# Nanobody design against the molybdopterin synthase sulfur carrier subunit

The target is the molybdopterin synthase sulfur carrier subunit from Bacillaceae.

Target sequence: MVKILFFAGLAEKTGKREMQIDEGTNWQVGQLRDWLQEQYPQAKSELSHSMIAVNEEYATKDEWINDQDVVAFIPPVSGG

Starting nanobody (VHH), numbered sequentially along the chain: EVQLVESGGGLVQPGGSLRLSCAASGRISSTYHVGWYRQAPGKGRELVAGILVRSGSTGYADSVKGRFTISRDNAKNTLYLQMNSLRPEDTAVYYCAFLIRDPDDPDGADDFYWGQGTLVTVSS

This is the structural model for those sequences.
Amino acid sequence: MVKILFFAGLAEKTGKREMQIDEGTNWQVGQLRDWLQEQYPQAKSELSHSMIAVNEEYATKDEWINDQDVVAFIPPVSGG
Amino acid sequence: EVQLVESGGGLVQPGGSLRLSCAASGRISSTYHVGWYRQAPGKGRELVAGILVRSGSTGYADSVKGRFTISRDNAKNTLYLQMNSLRPEDTAVYYCAFLIRDPDDPDGADDFYWGQGTLVTVSS
């Protein structure tokens, strides 16, 4: 299982601060982002522009996701 | 509550350098991410550089890699951005931001806390 953290406007648009999914293991970060955009079309722009961390380290779209990884999406925020 | 005060912006020639500072105070113990963001006229706010607090991992926008360096002094609760080799396209208001997630506040949203911004103008 992969754990996903949603921050700020992403949490509002998805309706959750975190979720666990069976998908995502042995995906690259970019594949997980694309899958989430399909699940939450209302958050597509925020997901596209989010910084992504895997296990509290910044990750690129090409980084691989392992079982039990925690993937955080930190959106660009129009707040403030 | 969190208070952020930026300083160090100004007018500088292309190729020049500036160092931005952000003094933080208040309840910052649950901070997940700290960073510098910028907003050019007519554009959205974009991340320039960030630090993930627990690991110390740093990240940079491609447009500033090799030119900008983010750092912090935990004893002073101060975040810095050293900007070298400045270009006209770096002109923007620069904002310090703390992303805070309080696990003990189930009703609270994680929020970015922002400073007021400091203007950086790169022009000959």
């Amino acid at each position: 299982m992969v754990k996903i953290l949603f921050f700020a406007g992403l949490a509002e648009k998805t309706g959750k601060r975190e979720m666990q999914i069976d998908e995502g293991t042995n995906w690259q970060v970019g594949q997980l982002r694309d899958w989430l955009q399909e699940q939450y079309p209302q958050a597509k722009s925020e997901l596209s522009h989010s910084m992504i961390a895997v296990n509290e380290e910044y990750a690129t779209k090409d980084e691989w996701i392992n079982d039990q990884d925690v993937v955080a999406f930190i959106p660009p925020v129009s707040g403030g | 509550e969190v208070q952020l005060v930026e300083s160090g912006g100004g007018l500088v020639q292309p190729g020049g350098s500036l160092r931005l500072s952000c003094a933080a105070s208040g309840r910052i113990s649950s901070t997940y991410h700290v960073g510098w963001y910028r907003q050019a006229p007519g554009k959205g706010r974009e991340l320039v550089a960030g630090i993930l607090v627990r690991s110390g991992s740093t990240g940079y926008a491609d447009s500033v890699k090799g030119r900008f360096t983010i750092s912090r002094d935990n004893a002073k609760n101060t975040l810095y951005l050293q900007m070298n080799s400045l270009r006209p396209e770096d002109t923007a208001v620069y904002y310090c931001a703390f992303l805070i997630r309080d696990p003990d506040d189930p009703d609270g949203a994680d929020d970015f806390y922002w400073g007021q911004g400091t203007l950086v103008t790169v022009s000959s």

All structures and binding outcomes here are computational predictions, and none has been measured.

## 1. S57->V

Variant S57->V is predicted to lower affinity relative to the starting design, which stays the current lead. The binder's CDR2 serine packs against target E57 and hydrogen-bonds to the backbone of target Y58. Valine yields no reliable bound model, plausibly because its branched, nonpolar side chain cannot form that bond.

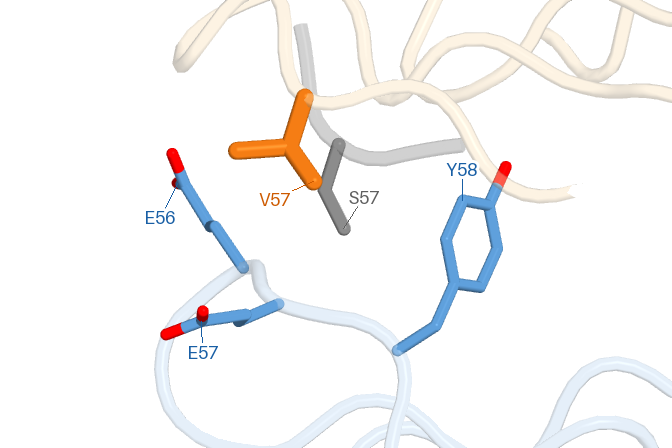
S57->V near target E56, E57 and Y58, with the old side chain gray, the new one orange and target residues blue. These views use one predicted model apiece and draw its polar contacts as dashes; the text goes by what most predictions agree on, which may be fewer bonds.

## 2. I28->T/H33->M/D110->Y

With I28->T/H33->M/D110->Y in place, the binder is expected to outbind the current lead, and all three changes carry forward. In CDR1, position 28 has no stable target contact either way, while M33 only grazes target Y58 where histidine hydrogen-bonded to it and packed on target I74.

In CDR3, Y110 still packs on target F7 but trades the aspartate's salt bridge with target R17 for a backbone-to-backbone hydrogen bond with target A8. Binder R101 loses its hold on target F6, F7 and R17. An aromatic neighbor may suit F7, but no single change can take the credit.

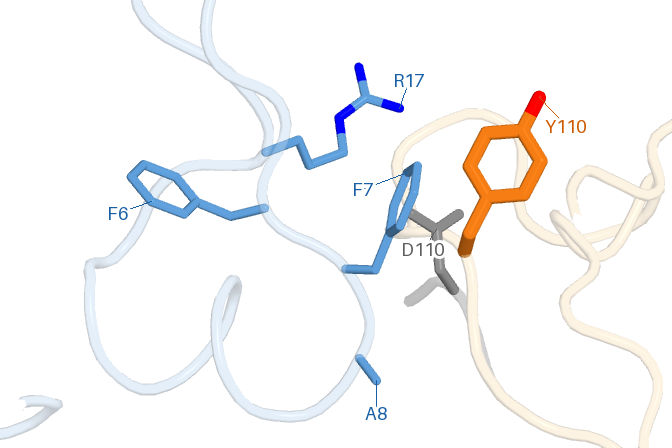
D110->Y with target F6, F7, A8 and R17.

## 3. G108->Y

The G108->Y variant is predicted to bind about as well as the current lead and is not kept. Glycine and tyrosine alike only brush target R17 from CDR3, so the ring adds little. Binder Y110 and D111 lose contacts with target A8, and binder Y32 with target E56, at no evident cost.

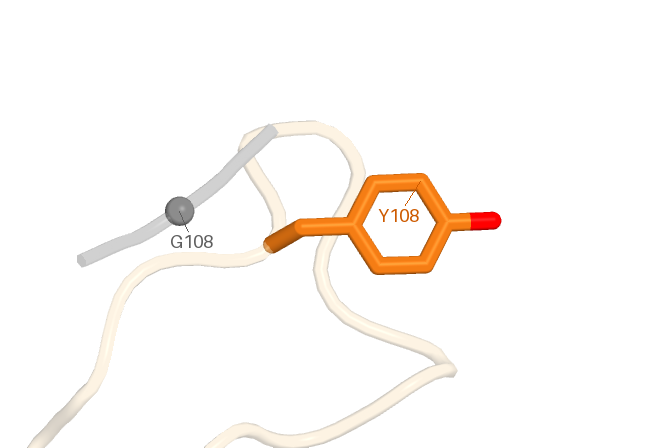
G108->Y, with no target residue close enough to be drawn.

## 4. I51->P

Variant I51->P is predicted to lower affinity sharply and is dropped. This CDR2 isoleucine makes only marginal contact with target Y58, yet proline leaves no dependable model of the complex. Proline restricts the backbone and lacks an amide hydrogen, so it may distort the strand that positions the binder's neighboring L52.

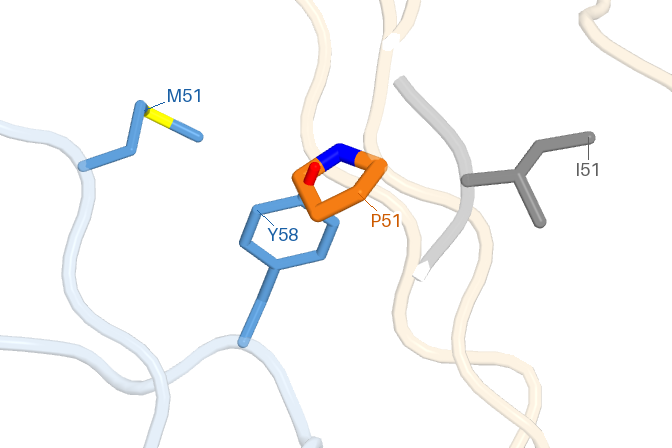
I51->P laid onto the earlier design's pose, with target M51 and Y58.

## 5. L99->F

With L99->F in place, the binder is expected to fall far short of the current lead, so leucine stays. L99 in CDR3 packs against target F7, whereas the variant cannot be placed on the target with confidence. Both side chains are hydrophobic, which suggests that the larger, rigid ring does not fit the space.

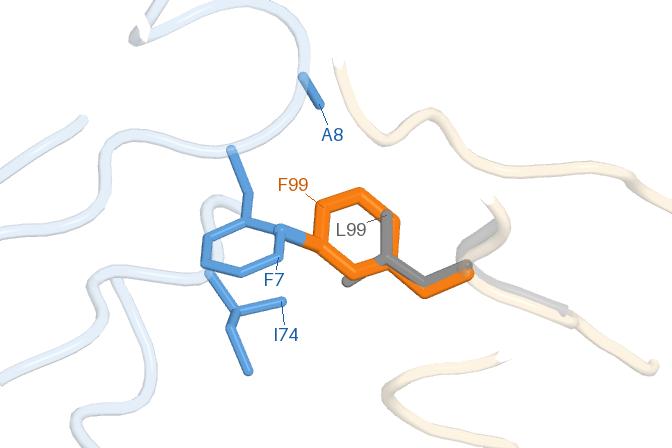
L99->F with target F7, A8 and I74.

## 6. R54->K

The R54->K variant is modelled as neither stronger nor weaker than the current lead, which is retained. In CDR2, lysine keeps the positive charge and the packing on target E56 but loses arginine's salt bridge to it. Binder D111 also leaves target A8. The bridge seems dispensable, at least while a long, basic side chain remains.

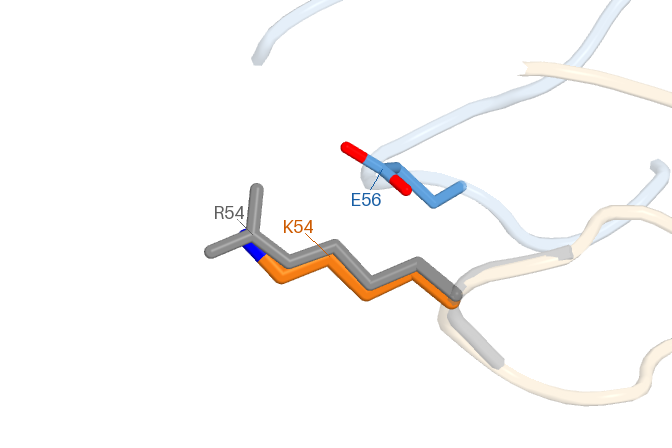
R54->K beside target E56.

## 7. M33->I

Variant M33->I is predicted to reduce affinity greatly and is discarded. The CDR1 methionine skims target Y58, while isoleucine packs on target I74. Binder L52 gains contact with target A53, and binder D111 loses target A8. These contacts do not explain so large a drop, though branching close to the backbone may fit poorly here.

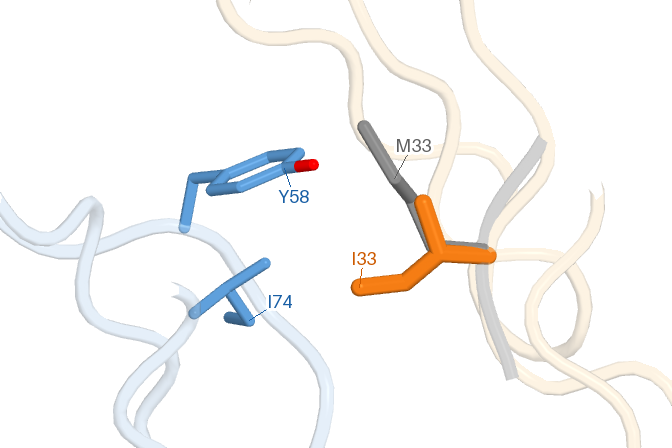
M33->I with target Y58 and I74.

## 8. G50->F

With G50->F in place, the binder is expected to match the current lead, so glycine stays. This CDR2 position goes from scarcely reaching target Y58 to packing on both Y58 and target M51. Binder M33 also gains contact with M51, but framework L47 loses it. The ring may simply exchange one hydrophobic contact for others of similar value.

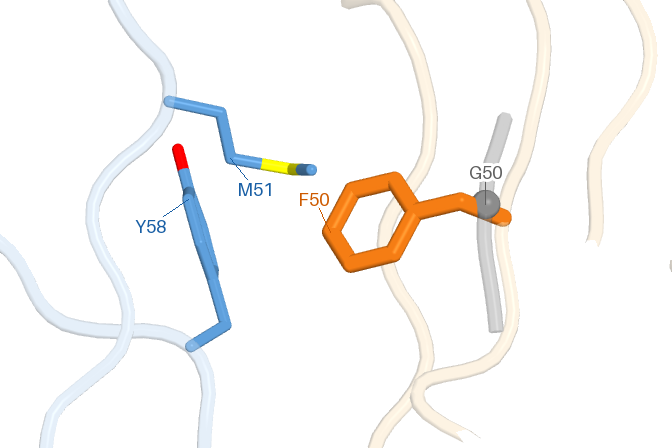
G50->F with target M51 and Y58.

## 9. S57->D

The S57->D variant is predicted to be the stronger binder and becomes the current lead. Aspartate preserves serine's packing on target E57 and its hydrogen bond to the target Y58 backbone, and adds packing on Y58. Binder M33 now reaches target I74. Together with the valine result, this suggests that the site favors a small, polar hydrogen-bonding partner, even a negative one beside the target's glutamates.

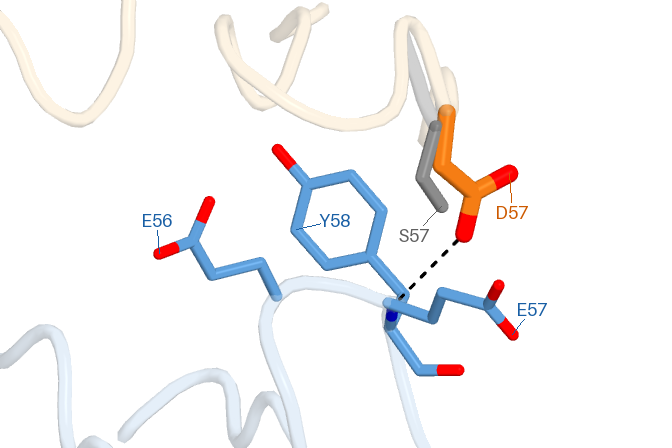
S57->D with target E56, E57 and Y58.

## 10. D111->R

Variant D111->R is predicted to weaken binding and is not adopted. The CDR3 aspartate packs on target A8 and lies near the like charge of target E12, so reversing its charge might seem helpful. However, arginine finds no stable target contact. Binder S55 gains packing on target E56, but M33 and D57 lose the packing they gained in trial 9, which may contribute to the decline.

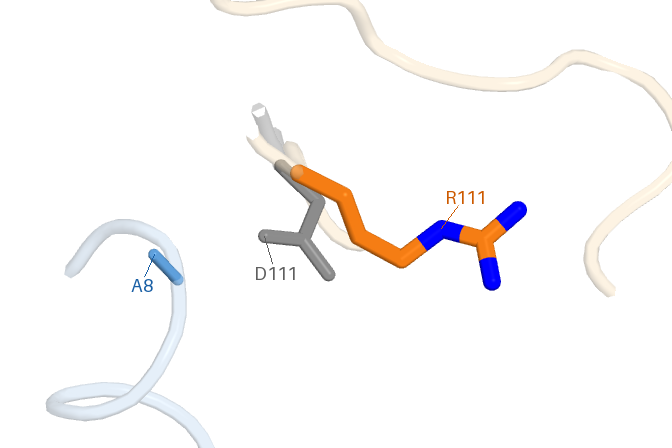
D111->R beside target A8.

## 11. G108->Y

With G108->Y in place, this time alongside D57, the binder is expected to underperform the current lead, and glycine again stays. Tyrosine loses even the faint contact with target R17, and binder D111 comes away from target A8. That second loss also occurs in trial 3, so it hardly explains the difference. The ring offers no predicted benefit in either background.

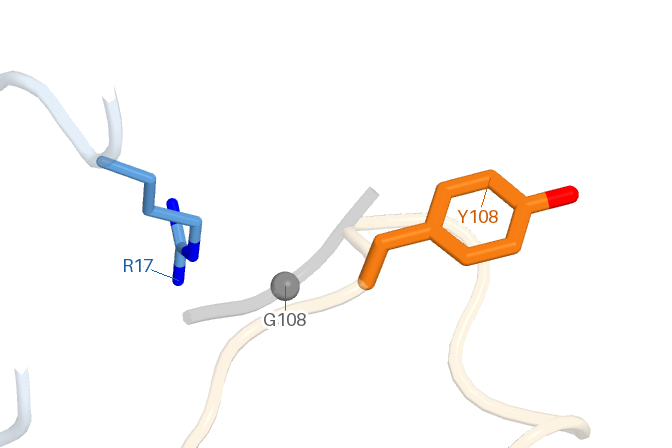
G108->Y near target R17.

## 12. L52->W

The L52->W variant is predicted to bind far more weakly than the current lead and is set aside. From CDR2, leucine packs against target E56, E57 and Y58 at once. With tryptophan, no convincing bound arrangement emerges, probably because the indole is too bulky for this closely fitted site.

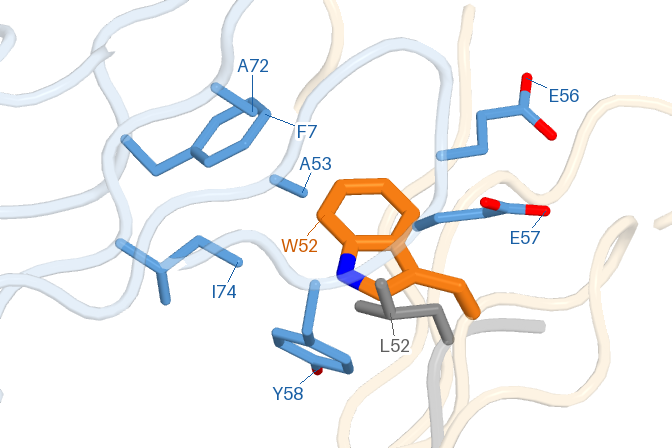
L52->W with target F7, A53, E56, E57, Y58, A72 and I74.

## 13. I100->Q

Variant I100->Q is predicted to enhance affinity greatly and becomes the current lead. Neither side chain at this CDR3 position holds a steady target contact, but the binder's framework engages differently. Its Y37 leaves target V77 to hydrogen-bond with the backbone of target P75 and pack on target P76, and its R45 forms a backbone-to-backbone hydrogen bond with V77.

Binder R101 is also no longer near the like charge of target R17, while binder D57 loses its packing on target Y58. The gain therefore looks indirect, perhaps through a shift in CDR3 that lets the framework meet the target's C-terminal tail.

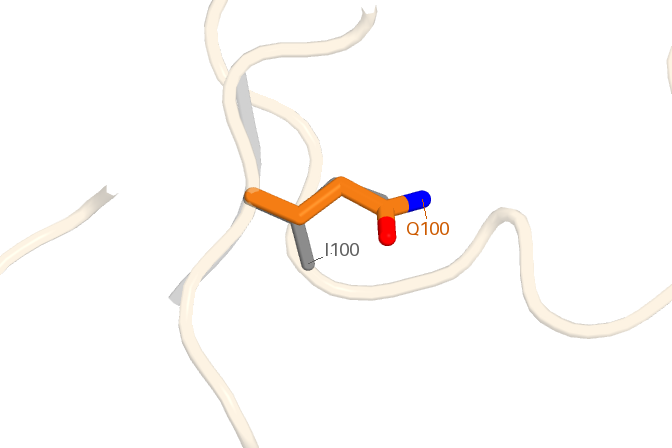
I100->Q, with no target residue near enough to be drawn.

## 14. Y32->F

With Y32->F in place, the binder is expected to trail the current lead by a wide margin, so tyrosine stays. In CDR1, phenylalanine keeps the packing on target F7, E56 and A72 and adds target I74. The contacts thus do not explain the loss. The missing hydroxyl appears to matter, although no hydrogen bond from it to the target is evident.

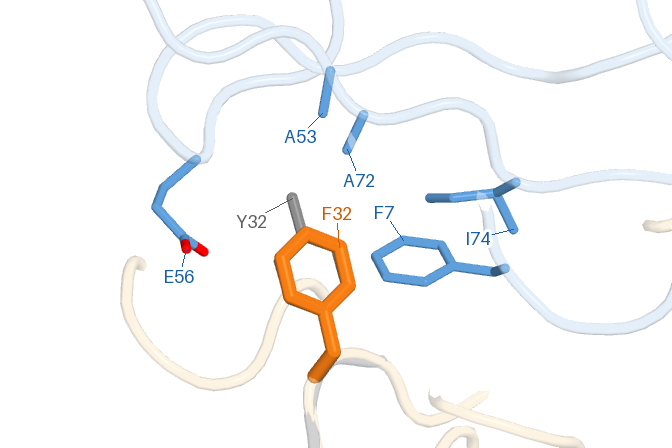
Y32->F with target F7, A53, E56, A72 and I74.

## 15. Y32->L

The Y32->L variant is predicted to be much weaker than the current lead and is also dropped. Tyrosine's contacts with target F7, E56 and A72 give way to an uncertain bound model. Leucine lacks both ring and hydroxyl, and the two replacements together suggest that hydrophobicity alone is not enough here.

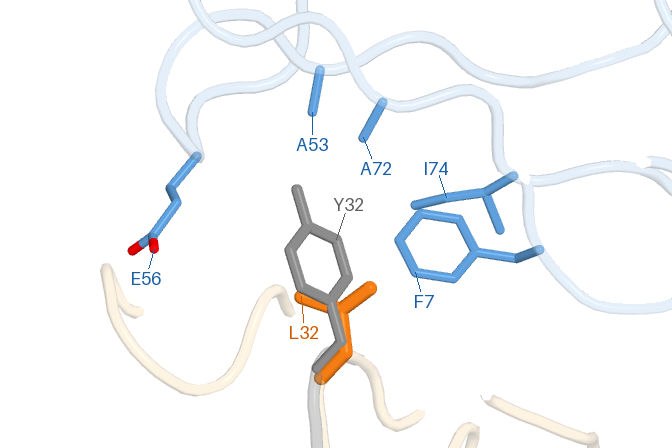
Y32->L with target F7, A53, E56, A72 and I74.

## 16. G50->E/D111->A/F112->L

Variant G50->E/D111->A/F112->L is predicted to lower affinity severely and is not kept. In the current lead, CDR2 G50 hydrogen-bonds through its backbone to target Y58. In CDR3, D111 packs on target A8, and F112 on target A8, P75 and V77. The variant has no trustworthy pose. Burying a charge at position 50 or shrinking the CDR3 side chains could be responsible, but these effects cannot be separated.

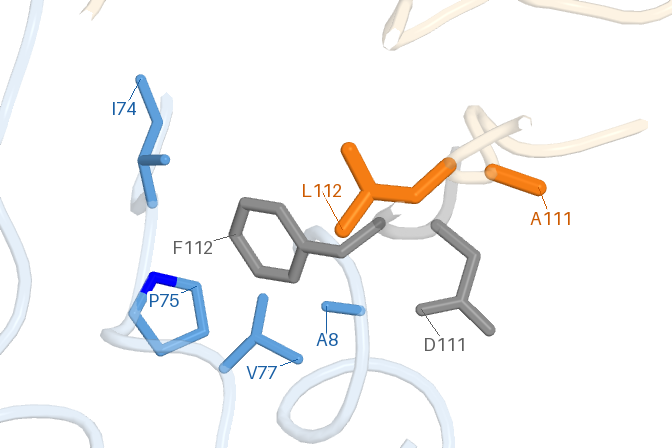
F112->L and D111->A with target A8, I74, P75 and V77.

## Final design

The best design is the one from trial 13, carrying I28->T/H33->M/S57->D/I100->Q/D110->Y. It has a confidently modelled interface and is predicted to bind far better than the starting nanobody.

Final sequence: EVQLVESGGGLVQPGGSLRLSCAASGRTSSTYMVGWYRQAPGKGRELVAGILVRSGDTGYADSVKGRFTISRDNAKNTLYLQMNSLRPEDTAVYYCAFLQRDPDDPDGAYDFYWGQGTLVTVSS

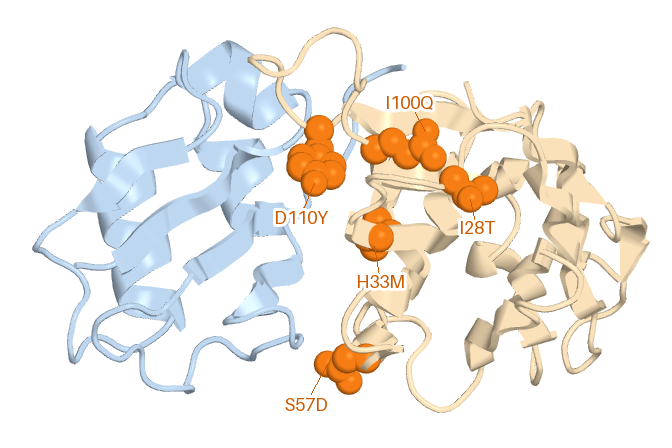
The whole final complex, with the target pale blue, the binder pale orange and side chains that differ from the start as orange spheres.

## What the target wants from a binder

Around target F7 and A8, the predictions favor fitted hydrophobic and aromatic packing: tyrosine at binder position 32 and leucine at 99, supported by Y110 and F112. Along target E56 to Y58, they favor leucine at binder position 52 and a small polar residue at 57, with aspartate the best tried. Arginine and lysine serve about equally at 54.

At the target's P75 to V77 tail, the favored design uses its framework residues Y37, R45 and W114. Glutamine at binder position 100 appears to promote this fit without a steady contact of its own.

The predictions argue against large rings at binder positions 52 and 99, proline at 51, branched nonpolar side chains at 33 and 57, and removing the Y32 hydroxyl. They give no support to tyrosine at 108 or a charge reversal at 111, and extra packing alone does not reliably improve predicted binding.